# Meeting a Mixed Surface: A Nanobody Against a Bacterial Protein Phosphatase

The target is a protein phosphatase from Bacteroidota, possibly one domain of a longer protein. The binder is a nanobody, a single antibody domain that makes most of its contacts through three loops, CDR1, CDR2 and CDR3. The chemical problem is that the site mixes greasy patches with charged groups, so a binder must bury the first without stranding the second.

Target sequence: MEIQLPVNCNEIGNRDSNEDTIYPAIPTKDTRLFMVCDGVGGQAKGELASRLVCNEMASFINDNPPRGVHTYWFEALEFVENKFREHLKNFPESKGMASTLSLLYIGGHAGKVQVAWLGDSRIYHIRDGEILYRTKDHSVVEAMLDMGEITQQEAKHHPKRHIITRAINGLNPSKPDVKTIENLQENDFFMLCSDGVLENMDEEKIGNWFKKEIPVEKISAMIKAEANGNTKDNYSFYLIKIDKI

Starting nanobody sequence: EVQLLESGGGLVQAGDSLRLSCAASGRPIILYIIGWFRQAPGKEREFVAAIDGLTGTTYYADSVKGRFTISRDNAKNTVYLQMNSLKPEDTAIYYCAAWKGVNVREGPYRSLYRYWGQGTQVTVSS

Computed backbone of the complex, before any changes:
């Protein structure tokens, strides 16, 4: 499977610090691991947390090539959580640091991609403007939606819309959610993003912009144009387009 | 945001050793990959070595492998470049630089580095 040269963005937005981390910083057409992580904790804590997640996850994968089973990702996250615990033992002042994870891996199996996530950073699978799959946020409003307590419209502006229910924090054992995405086609897109991207981006814009003929560079420019001067939070994304199956 | 100040440069003879320091202020080095670059007269700025402030993982240019050692002291918020077996071709202005990255093997890409020191001169006489 061949991909176009991926593009990324990692911008501070209208904040004093950038607590988002992306991996890798310089992609190639041979890049097969992608991450966007949103750090939480204020004062360097969020910056450190998202950095630690990306660093330790990449280290684990480099030493232990991914297997085609979902339990591999549970092992990877356990390794990262142990590294958080080690850091907190040595630096108790980092207590309260946490990070989301959104991860996409292209495993060399034709027509298959694995995604793993924890928190409210999202992964989209898009085909010619149609969202075929979107990761479900680990958030308070998503839980309310599932129980039928609120509508989608109410969730969009809900007072608790930014409260996540799961994160990597080194305090409790956690498992990521994992999905194997199959039946990929040429010109399929993947987008990994932190929630700052979604402040000025909705599914209608995704549908209009992610057309099969549009290169990832142009889509990146349109996302940045919407976010520039209008986004309060850090905003980060990775865009990947399948060239050949 | 992070500010970097190099020191320890000077004039030495071939075969000598020298240790450069990169003192960071404003932000802790644990947040960055710190790299050393050098620029000889009439040449482009070239990568020497990088260290991940968080993990201590290192990466070296082939031209300095085995002779130079990059290290860090997080308590002093400082990165060091120990240069042994110096050669005249090591003569350059040495710069330290910082970037919020996670892969030290990307350290050679100087366009990633947002923060740069002023440089310190190293001269190795034959």
């Amino acid at each position: 499977m061949e991909i176009q040269l991926p593009v990324n963005c990692n911008e501070i937005g209208n904040r004093d610090s950038n607590e988002d981390t992306i991996y890798p910083a310089i992609p190639t057409k041979d890049t097969r691991l992608f991450m966007v992580c949103d750090g939480v904790g204020g004062q360097a804590k969020g910056e450190l947390a998202s950095r630690l997640v990306c660093n330790e996850m990449a280290s684990f994968i480099n030493d232990n090539p991914p297997r085609g089973v979902h339990t591999y990702w549970f092992e990877a996250l356990e390794f990262v959580e142990n590294k958080f615990r080690e850091h907190l033992k040595n630096f108790p002042e980092s207590k309260g640091m946490a990070s989301t994870l959104s991860l996409l891996y292209i495993g060399g199996h034709a027509g298959k991609v694995q995604v793993a996530w924890l928190g409210d950073s999202r992964i989209y699978h898009i085909r010619d403007g149609e969202i075929l799959y979107r990761t479900k946020d680990h958030s308070v409003v998503e839980a309310m939606l599932d129980m039928g307590e609120i509508t989608q419209q109410e969730a969009k502006h809900h007072p608790k819309r930014h409260i996540i229910t799961r994160a990597i924090n080194g305090l409790n054992p956690s498992k990521p959610d994992v999905k194997t995405i199959e039946n990929l086609q040429e010109n399929d897109f993947f987008m990994l993003c932190s929630d700052g991207v979604l402040e000025n981006m909705d599914e209608e814009k995704i549908g209009n912009w992610f057309k099969k003929e549009i290169p990832v560079e142009k889509i990146s420019a349109m996302i940045k144009a919407e976010a520039n001067g209008n986004t309060k939070d850090n905003y980060s994304f990775y865009l990947i387009k399948i060239d050949k199956i | 945001e992070v500010q970097l100040l190099e020191s320890g440069g000077g004039l030495v003879q071939a075969g000598d050793s020298l240790r450069l320091s990169c003192a960071a202020s404003g932000r802790p080095i644990i947040l960055y990959i710190i790299g050393w670059f050098r620029q000889a007269p009439g040449k482009e700025r070239e990568f020497v070595a990088a260290i991940d402030g968080l993990t201590g993982t290192t990466y070296y240019a082939d031209s300095v492998k085995g002779r130079f050692t990059i290290s860090r002291d997080n308590a002093k918020n400082t990165v060091y470049l120990q240069m042994n077996s110096l050669k005249p071709e090591d003569t350059a202005i040495y710069y330290c630089a910082a970037w919020k990255g996670v892969n030290v093997r990307e350290g050679p890409y100087r366009s990633l580095y947002r923060y740069w020191g002023q440089g310190t001169q190293v001269t190795v006489s034959s």

Numbering runs sequentially along each chain, so it does not follow antibody numbering schemes.

On the target, a helix presents Glu47, Leu48, Arg51, Leu52 and Asn55, while a neighboring strand and loop present Tyr23, Pro24, Ala25 and Ile26. In the starting model, the binder's CDR1 and CDR2 cover the helix, and its CDR3 reaches from the helix to the loop. Binder Arg27 and Lys100 pair with the target's Glu47, and binder Asp52 pairs with the target's Arg51. Structures and outcomes alike are computed: the effects described here are likely, but they are a structural model's predictions and have not been verified by experiment.

Each mutant is compared with the incumbent, the best design so far, which at first is the starting nanobody.

## 1. G101S

The change is at Gly101 in CDR3, whose backbone hydrogen-bonds to the target's Arg51. Serine adds a small polar side chain where there was none.

Predicted affinity falls, and the incumbent stays. The model gives no reliable placement for Ser101, so its contacts cannot be read. A plausible reason is that even a small side chain takes up room that glycine leaves free.

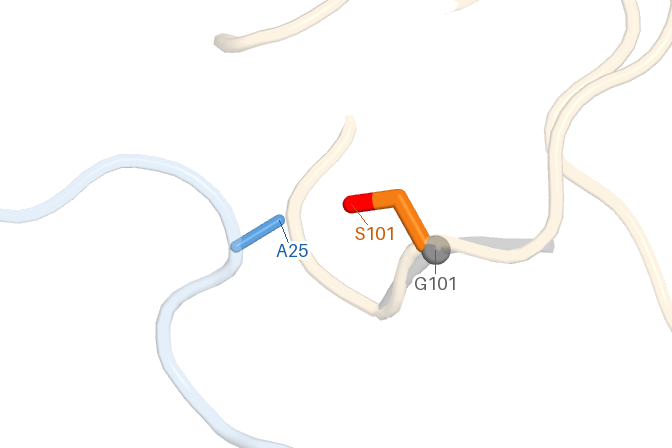
Close-up of G101S, with the old residue in gray, the new side chain in orange and the target's Ala25 in blue. Here and below, any dashes link polar atoms that lie close in one sampled model; the text goes by what most predictions agree on, which may be fewer bonds.

## 2. I30L

Ile30, in CDR1, rests against the target's Leu48, and its backbone hydrogen-bonds to the target's Arg51. The change swaps it for leucine.

The predicted effect is neutral, and the incumbent stays. Leu30 keeps both contacts. That is unsurprising, since the two side chains are equally greasy and differ only in how they branch.

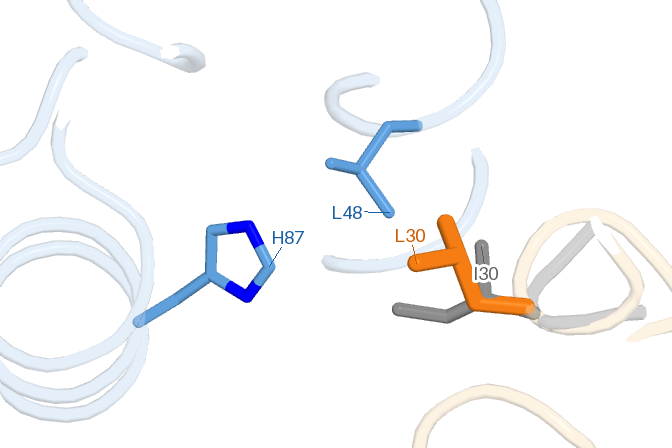
Close-up of I30L beside the target's Leu48 and His87.

## 3. N103S

Asn103, in CDR3, lies against the target's Tyr23. The change to serine shortens the side chain but keeps it polar.

This mutant scores above the incumbent in predicted affinity and replaces it. Yet Ser103 only grazes Tyr23, and nearby binder Val102 loses its contact with the target's Arg51. The contacts do not explain the gain.

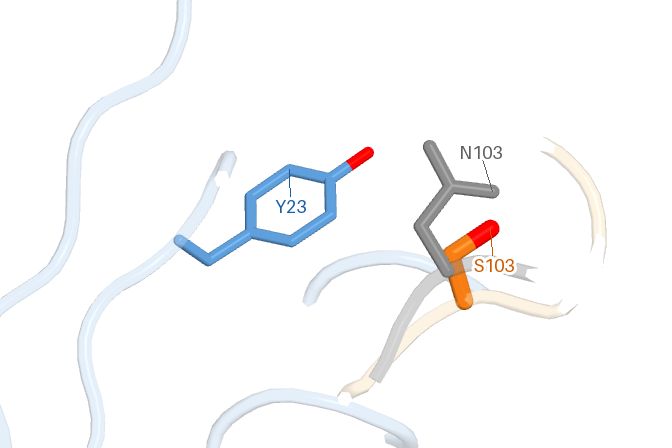
Close-up of N103S beside the target's Tyr23.

## 4. E106D

Glu106, in CDR3, sits against the target's Pro24 and Ala25, and its side chain hydrogen-bonds to the backbone of Ala25 and Ile26. Aspartate carries the same charge on a shorter side chain.

The change is expected to hurt badly, and the incumbent stays. Asp106 has only slight contact with Ala25 and Ile26, and the hydrogen bonds are gone. Since the charge is unchanged, lost reach is the likely reason.

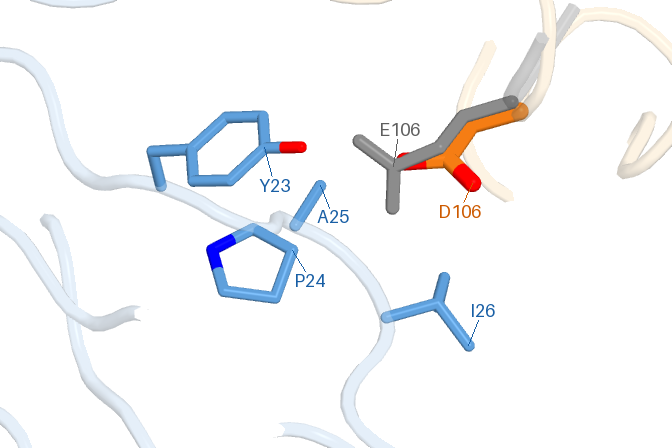
Close-up of E106D beside the target's Tyr23, Pro24, Ala25 and Ile26.

## 5. T55K/Y109R

Two changes come together. Binder Thr55, in CDR2, lightly touches the target's Asn55 and Glu56. Tyr109, in CDR3, covers the target's Ile26.

Predicted affinity decreases, and the incumbent stays. Lys55 does gain a hydrogen bond to the target's Asn55 and a salt bridge with Glu56, while Arg109 still lies against Ile26. One possible reason is that a charged side chain suits greasy Ile26 less well than an aromatic one, but the pair cannot be separated.

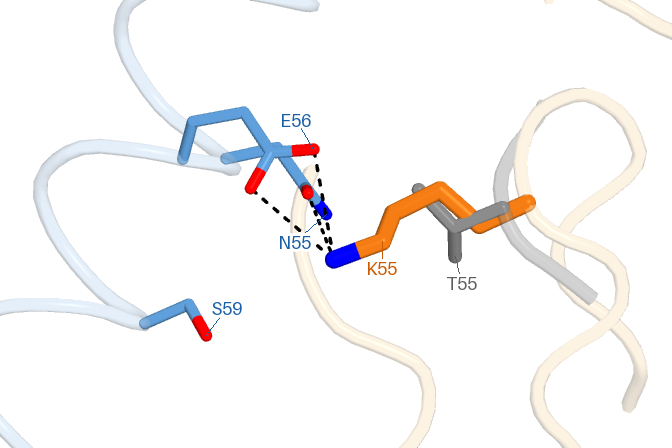
Close-up of the T55K change beside the target's Asn55, Glu56 and Ser59.

## 6. I30L/L31F/L54Q/T55V

Four changes span CDR1 and CDR2. Ile30 touches the target's Leu48, and Leu31 touches Ala44, Glu47 and Leu48; the backbones of both hydrogen-bond to Arg51. Leu54 covers the target's Leu48 and Leu52, and Thr55 makes only light contact.

Predicted affinity rises, and this mutant becomes the incumbent. Gln54 now hydrogen-bonds to the target's Arg51 and to the backbone of Leu48, while resting on Leu52 and His87. Leu30 reaches Leu48 and Phe91, Phe31 keeps its predecessor's side-chain contacts, and Val55 still touches lightly. Both CDR1 backbone hydrogen bonds are lost. Glutamine's ability to hydrogen-bond, which leucine lacks, may contribute, but the gain belongs to the set.

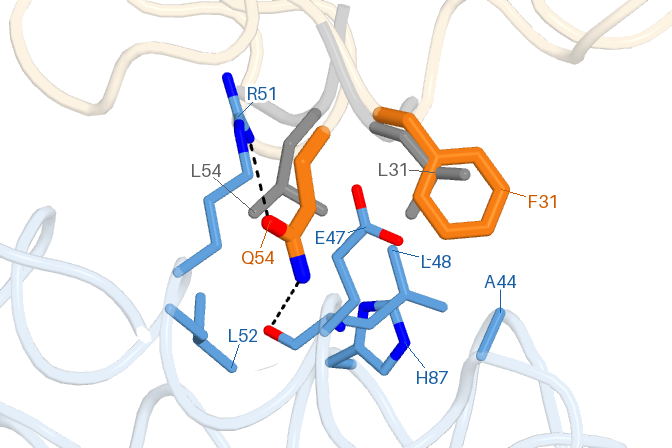
Close-up of the L31F and L54Q changes beside the target's Ala44, Glu47, Leu48, Arg51, Leu52 and His87.

## 7. R27Y/I33Y/S103F/L112F

Arg27, in CDR1, forms a salt bridge with the target's Glu47, and Ile33 lightly touches Arg51. In CDR3, Ser103 meets the target's Tyr23, and Leu112 rests against Ala25 and Ile26. All four become aromatic.

Predicted affinity falls sharply, and the incumbent stays. None of the new residues is placed reliably. Tyrosine cannot replace arginine's positive charge opposite Glu47, which may be part of the cost, but the changes cannot be told apart.

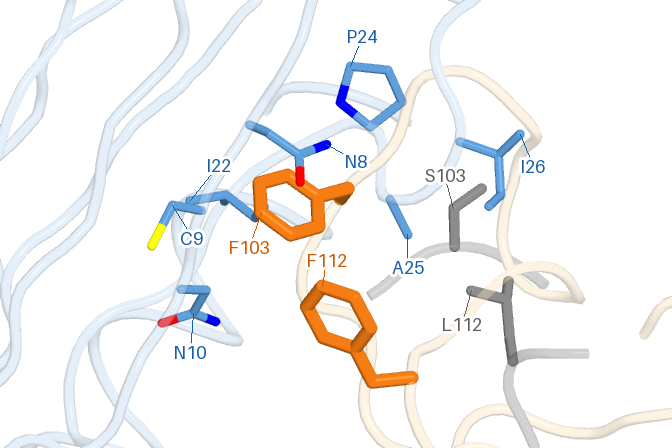
Close-up of the S103F and L112F changes, laid onto the earlier design's pose, beside the target's Asn8, Cys9, Asn10, Ile22, Pro24, Ala25 and Ile26.

## 8. K100V/Y109F

Both changes are in CDR3. Lys100 forms a salt bridge with the target's Glu47, and Tyr109 covers Ile26. Valine removes a charge; phenylalanine removes only a hydroxyl.

This mutant scores far below the incumbent in predicted affinity, so the incumbent stays. The model settles on no dependable position for either new residue. Valine cannot pair with Glu47, which is a likely contributor, though Y109F may share the blame.

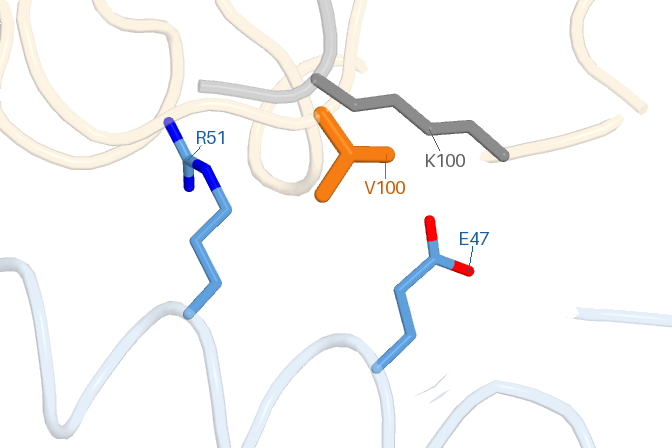
Close-up of the K100V change beside the target's Glu47 and Arg51.

## 9. F31L/S103N

Phe31, in CDR1, lies against the target's Ala44, Glu47 and Leu48, and Ser103, in CDR3, against Tyr23. Both changes restore the starting residues.

The pair is expected to help, and this mutant becomes the incumbent. Leu31 keeps all three side-chain contacts and regains its backbone hydrogen bond to Arg51, as does neighboring Leu30. Asn103 still meets Tyr23. The recovered backbone bonds may explain part of the gain. Position 103 remains puzzling, because serine scored above asparagine earlier; the surroundings have changed since, and here it does not change alone.

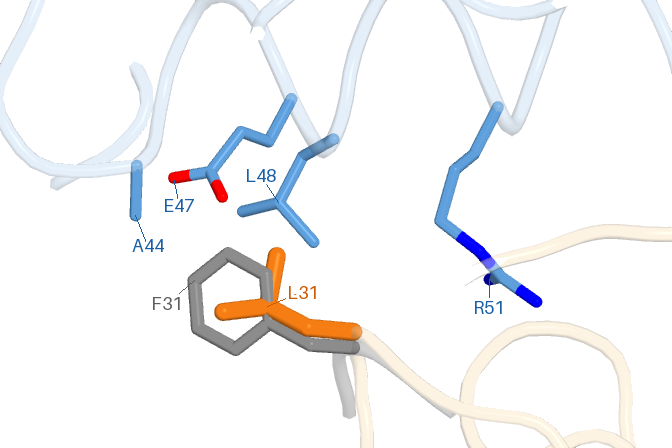
Close-up of the F31L change beside the target's Ala44, Glu47, Leu48 and Arg51.

## 10. Q54L/Y109P

Gln54, in CDR2, hydrogen-bonds to the target's Arg51 and to the backbone of Leu48, and rests on Arg51 and Leu52. Tyr109, in CDR3, covers Ile26.

The predicted effect is strongly negative, and the incumbent stays. Leu54 still touches Arg51 and Leu52, and Pro109 still touches Ile26. However, leucine cannot make glutamine's hydrogen bonds, a likely part of the loss. Binder Glu106 also loses its hydrogen bond to the backbone of Ala25, and neither change can be blamed alone.

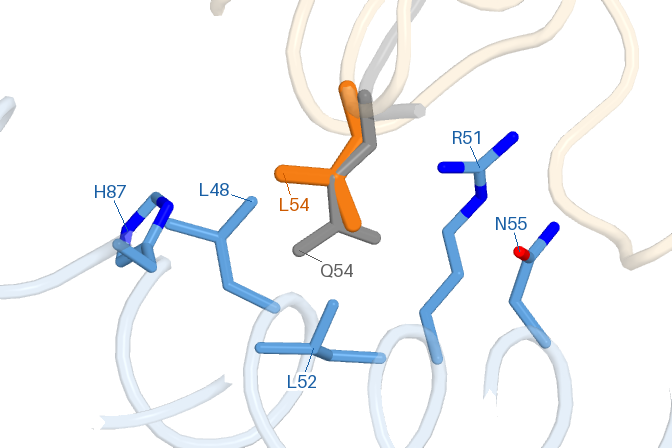
Close-up of the Q54L change beside the target's Leu48, Arg51, Leu52, Asn55 and His87.

## 11. G101M

Gly101 again offers its backbone hydrogen bond to the target's Arg51. This change introduces methionine, a long, greasy side chain.

Predicted affinity drops steeply, and the incumbent stays. Met101 has no trustworthy placement. As with serine, the added bulk is the simplest explanation.

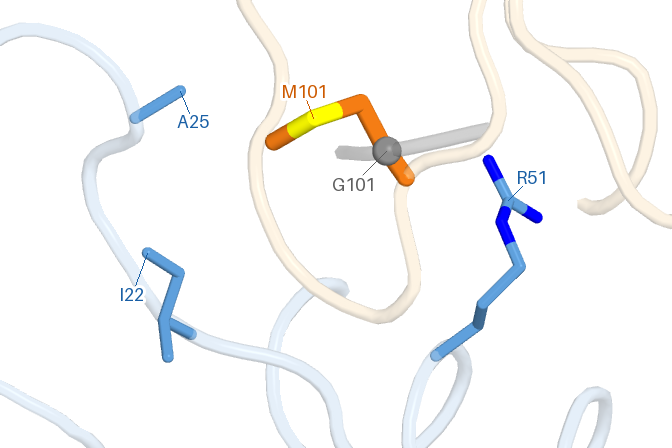
Close-up of G101M, laid onto the earlier design's pose, beside the target's Ile22, Ala25 and Arg51.

## 12. R27Y/L30F/Y32F/D52H

Three changes fall in CDR1 and one in CDR2. Arg27 pairs with the target's Glu47. Leu30 touches Phe91 and hydrogen-bonds through its backbone to Arg51, which Tyr32 only grazes. Asp52 forms a salt bridge with Arg51 and a hydrogen bond to Asn55.

The combination is expected to hurt greatly, and the incumbent stays. Tyr27 finds no lasting contact, and His52 only skims Asn55. Phe30 does reach both Leu48 and Phe91, and Phe32 touches Arg51 as lightly as before. The loss of two opposite-charge pairings is the likeliest cause, though the mutant does not isolate it.

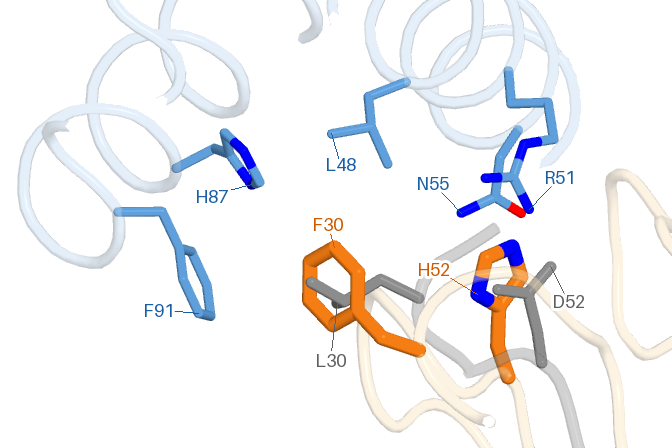
Close-up of the L30F and D52H changes beside the target's Leu48, Arg51, Asn55, His87 and Phe91.

## 13. Y32D/Q54L

Tyr32, in CDR1, has slight contact with the target's Arg51. Gln54, in CDR2, hydrogen-bonds to Arg51 and to the backbone of Leu48.

Predicted affinity decreases by a wide margin, and the incumbent stays. Asp32 gains a backbone hydrogen bond to Arg51, and Leu54 covers Leu48 and Leu52. Still, glutamine's polar contacts are gone, which may outweigh the added greasy contact. The share due to Asp32 is unknown.

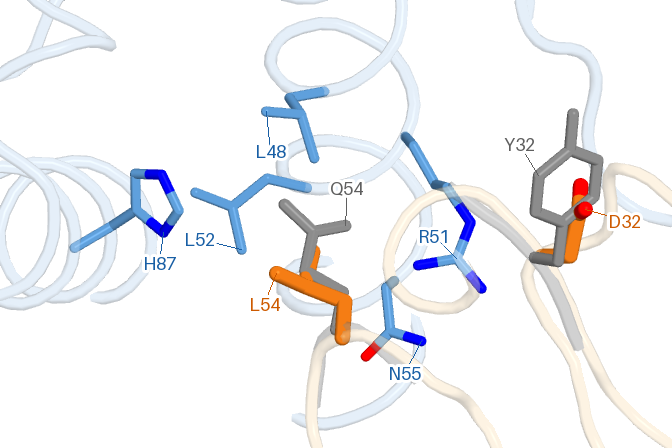
Close-up of the Y32D and Q54L changes beside the target's Leu48, Arg51, Leu52, Asn55 and His87.

## 14. L30V/D52N

Leu30, in CDR1, touches the target's Phe91 and hydrogen-bonds through its backbone to Arg51. Asp52, in CDR2, forms a salt bridge with Arg51 and a hydrogen bond to Asn55.

The mutant scores far below the incumbent in predicted affinity, and the incumbent stays. Val30 keeps the backbone bond but trades Phe91 for Leu48. Asn52 hydrogen-bonds to both Arg51 and the target's Asn55, but it is neutral. The missing negative charge opposite Arg51 probably matters, although L30V may contribute.

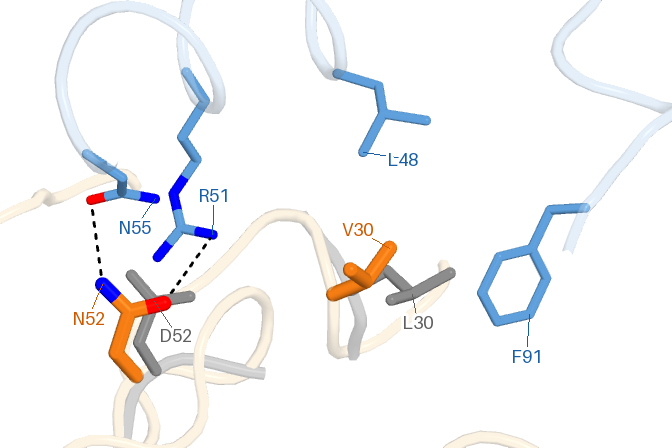
Close-up of the L30V and D52N changes beside the target's Leu48, Arg51, Asn55 and Phe91.

## 15. D52E/L112W

Asp52 again pairs with the target's Arg51 and hydrogen-bonds to Asn55, while Leu112, in CDR3, rests on Ala25 and Ile26. Glutamate keeps the charge on a longer side chain; tryptophan is much larger than leucine.

Predicted affinity falls heavily, and the incumbent stays. Neither new residue is placed with confidence. Extra size at one or both positions may be poorly tolerated, but the pair leaves open which matters.

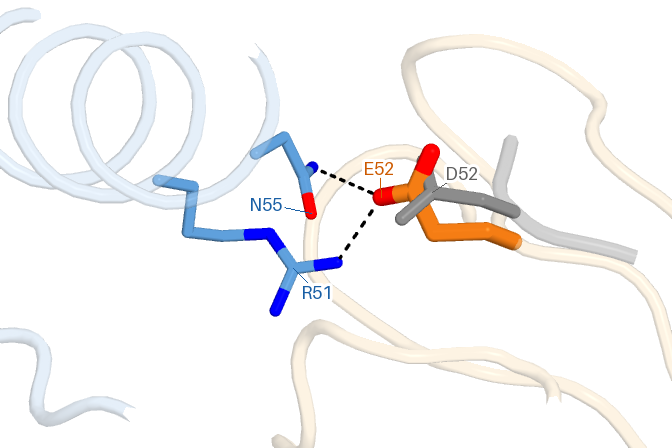
Close-up of the D52E change beside the target's Arg51 and Asn55.

## 16. Q54L/G101S/V102L/E106G

One change is in CDR2 and three are in CDR3. Gln54 hydrogen-bonds to the target's Arg51 and to the backbone of Leu48. Gly101 hydrogen-bonds through its backbone to Arg51. Val102 nestles among Thr21, Arg51, Cys54 and Asn55, and Glu106 hydrogen-bonds to the backbone of Ala25 and Ile26.

A large loss of affinity is predicted, and the incumbent stays. No new contact can be read reliably. Glycine at 106 has no side chain to replace glutamate's hydrogen bonds, a probable contributor among four.

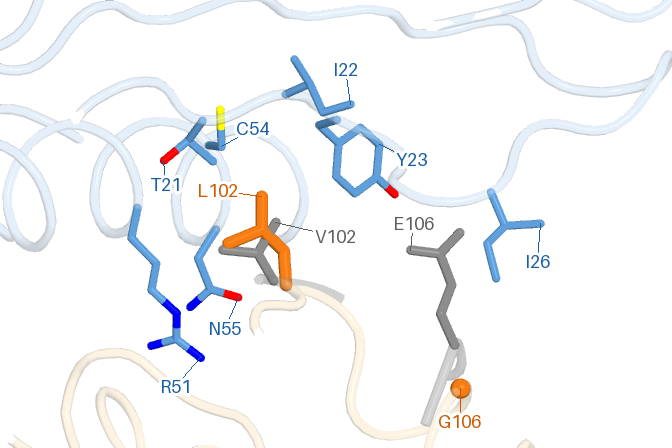
Close-up of the V102L and E106G changes beside the target's Thr21, Ile22, Tyr23, Ile26, Arg51, Cys54 and Asn55.

## 17. D52G/V55T/V102P/Y109L

Asp52 pairs with the target's Arg51, and binder Val55 touches the target's Asn55. Val102 sits among Thr21, Arg51, Cys54 and Asn55, and Tyr109 covers Ile26.

The predicted effect is severely negative, and the incumbent stays. The model places none of the four new residues dependably. Glycine cannot supply aspartate's charge, which may be one cause, but the others cannot be excluded.

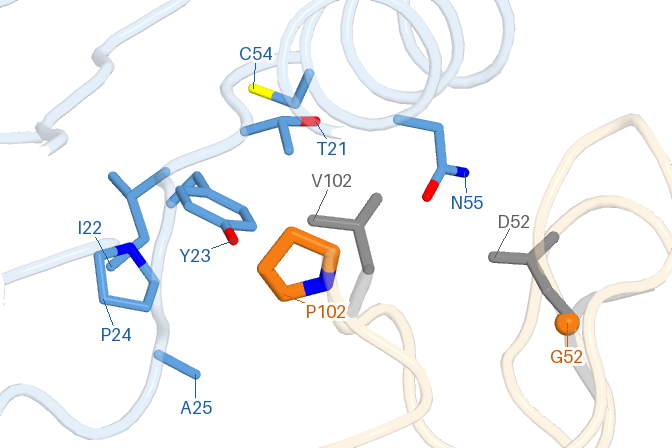
Close-up of the V102P and D52G changes, laid onto the earlier design's pose, beside the target's Thr21, Ile22, Tyr23, Pro24, Ala25, Cys54 and Asn55.

## The final design

The best design is the F31L/S103N mutant. It differs from the starting nanobody by I30L/L54Q/T55V, and its predicted affinity is far higher.

Final nanobody sequence: EVQLLESGGGLVQAGDSLRLSCAASGRPILLYIIGWFRQAPGKEREFVAAIDGQVGTTYYADSVKGRFTISRDNAKNTVYLQMNSLKPEDTAIYYCAAWKGVNVREGPYRSLYRYWGQGTQVTVSS

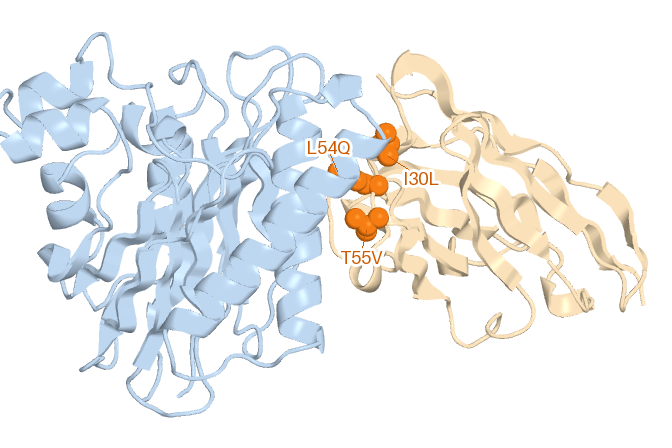
The whole final complex, with the target in pale blue, the binder in pale orange and the side chains that differ from the start as orange spheres.

## What this target wants from a binder

The predictions favor charges that answer the target's own. Facing Glu47, they favor positive Arg27 and Lys100. Facing Arg51, they favor Asp52: histidine, asparagine, glutamate and glycine all appear there in much weaker mutants, though always with other changes. Gln54 adds hydrogen bonds on the same helix, and each return to leucine accompanies a large predicted loss, again never alone.

In CDR3, the clearest evidence is at two positions changed singly. Gly101 is best left without a side chain, and Glu106 needs its full length to reach the loop backbone. Around them, the predictions favor keeping Val102 in its pocket of contacts, and Tyr109 and Leu112 against the loop's greasy surface, but those replacements were tested only in combination.

Other positions are more forgiving. Isoleucine and leucine are equivalent at 30 when swapped alone, leucine or phenylalanine can serve at 31, and serine or asparagine at 103. Position 55 makes light contact, and a new salt bridge there does not ensure a gain. The features to avoid are bulk at 101, a shortened acid at 106, and the loss of charges that face Glu47 or Arg51.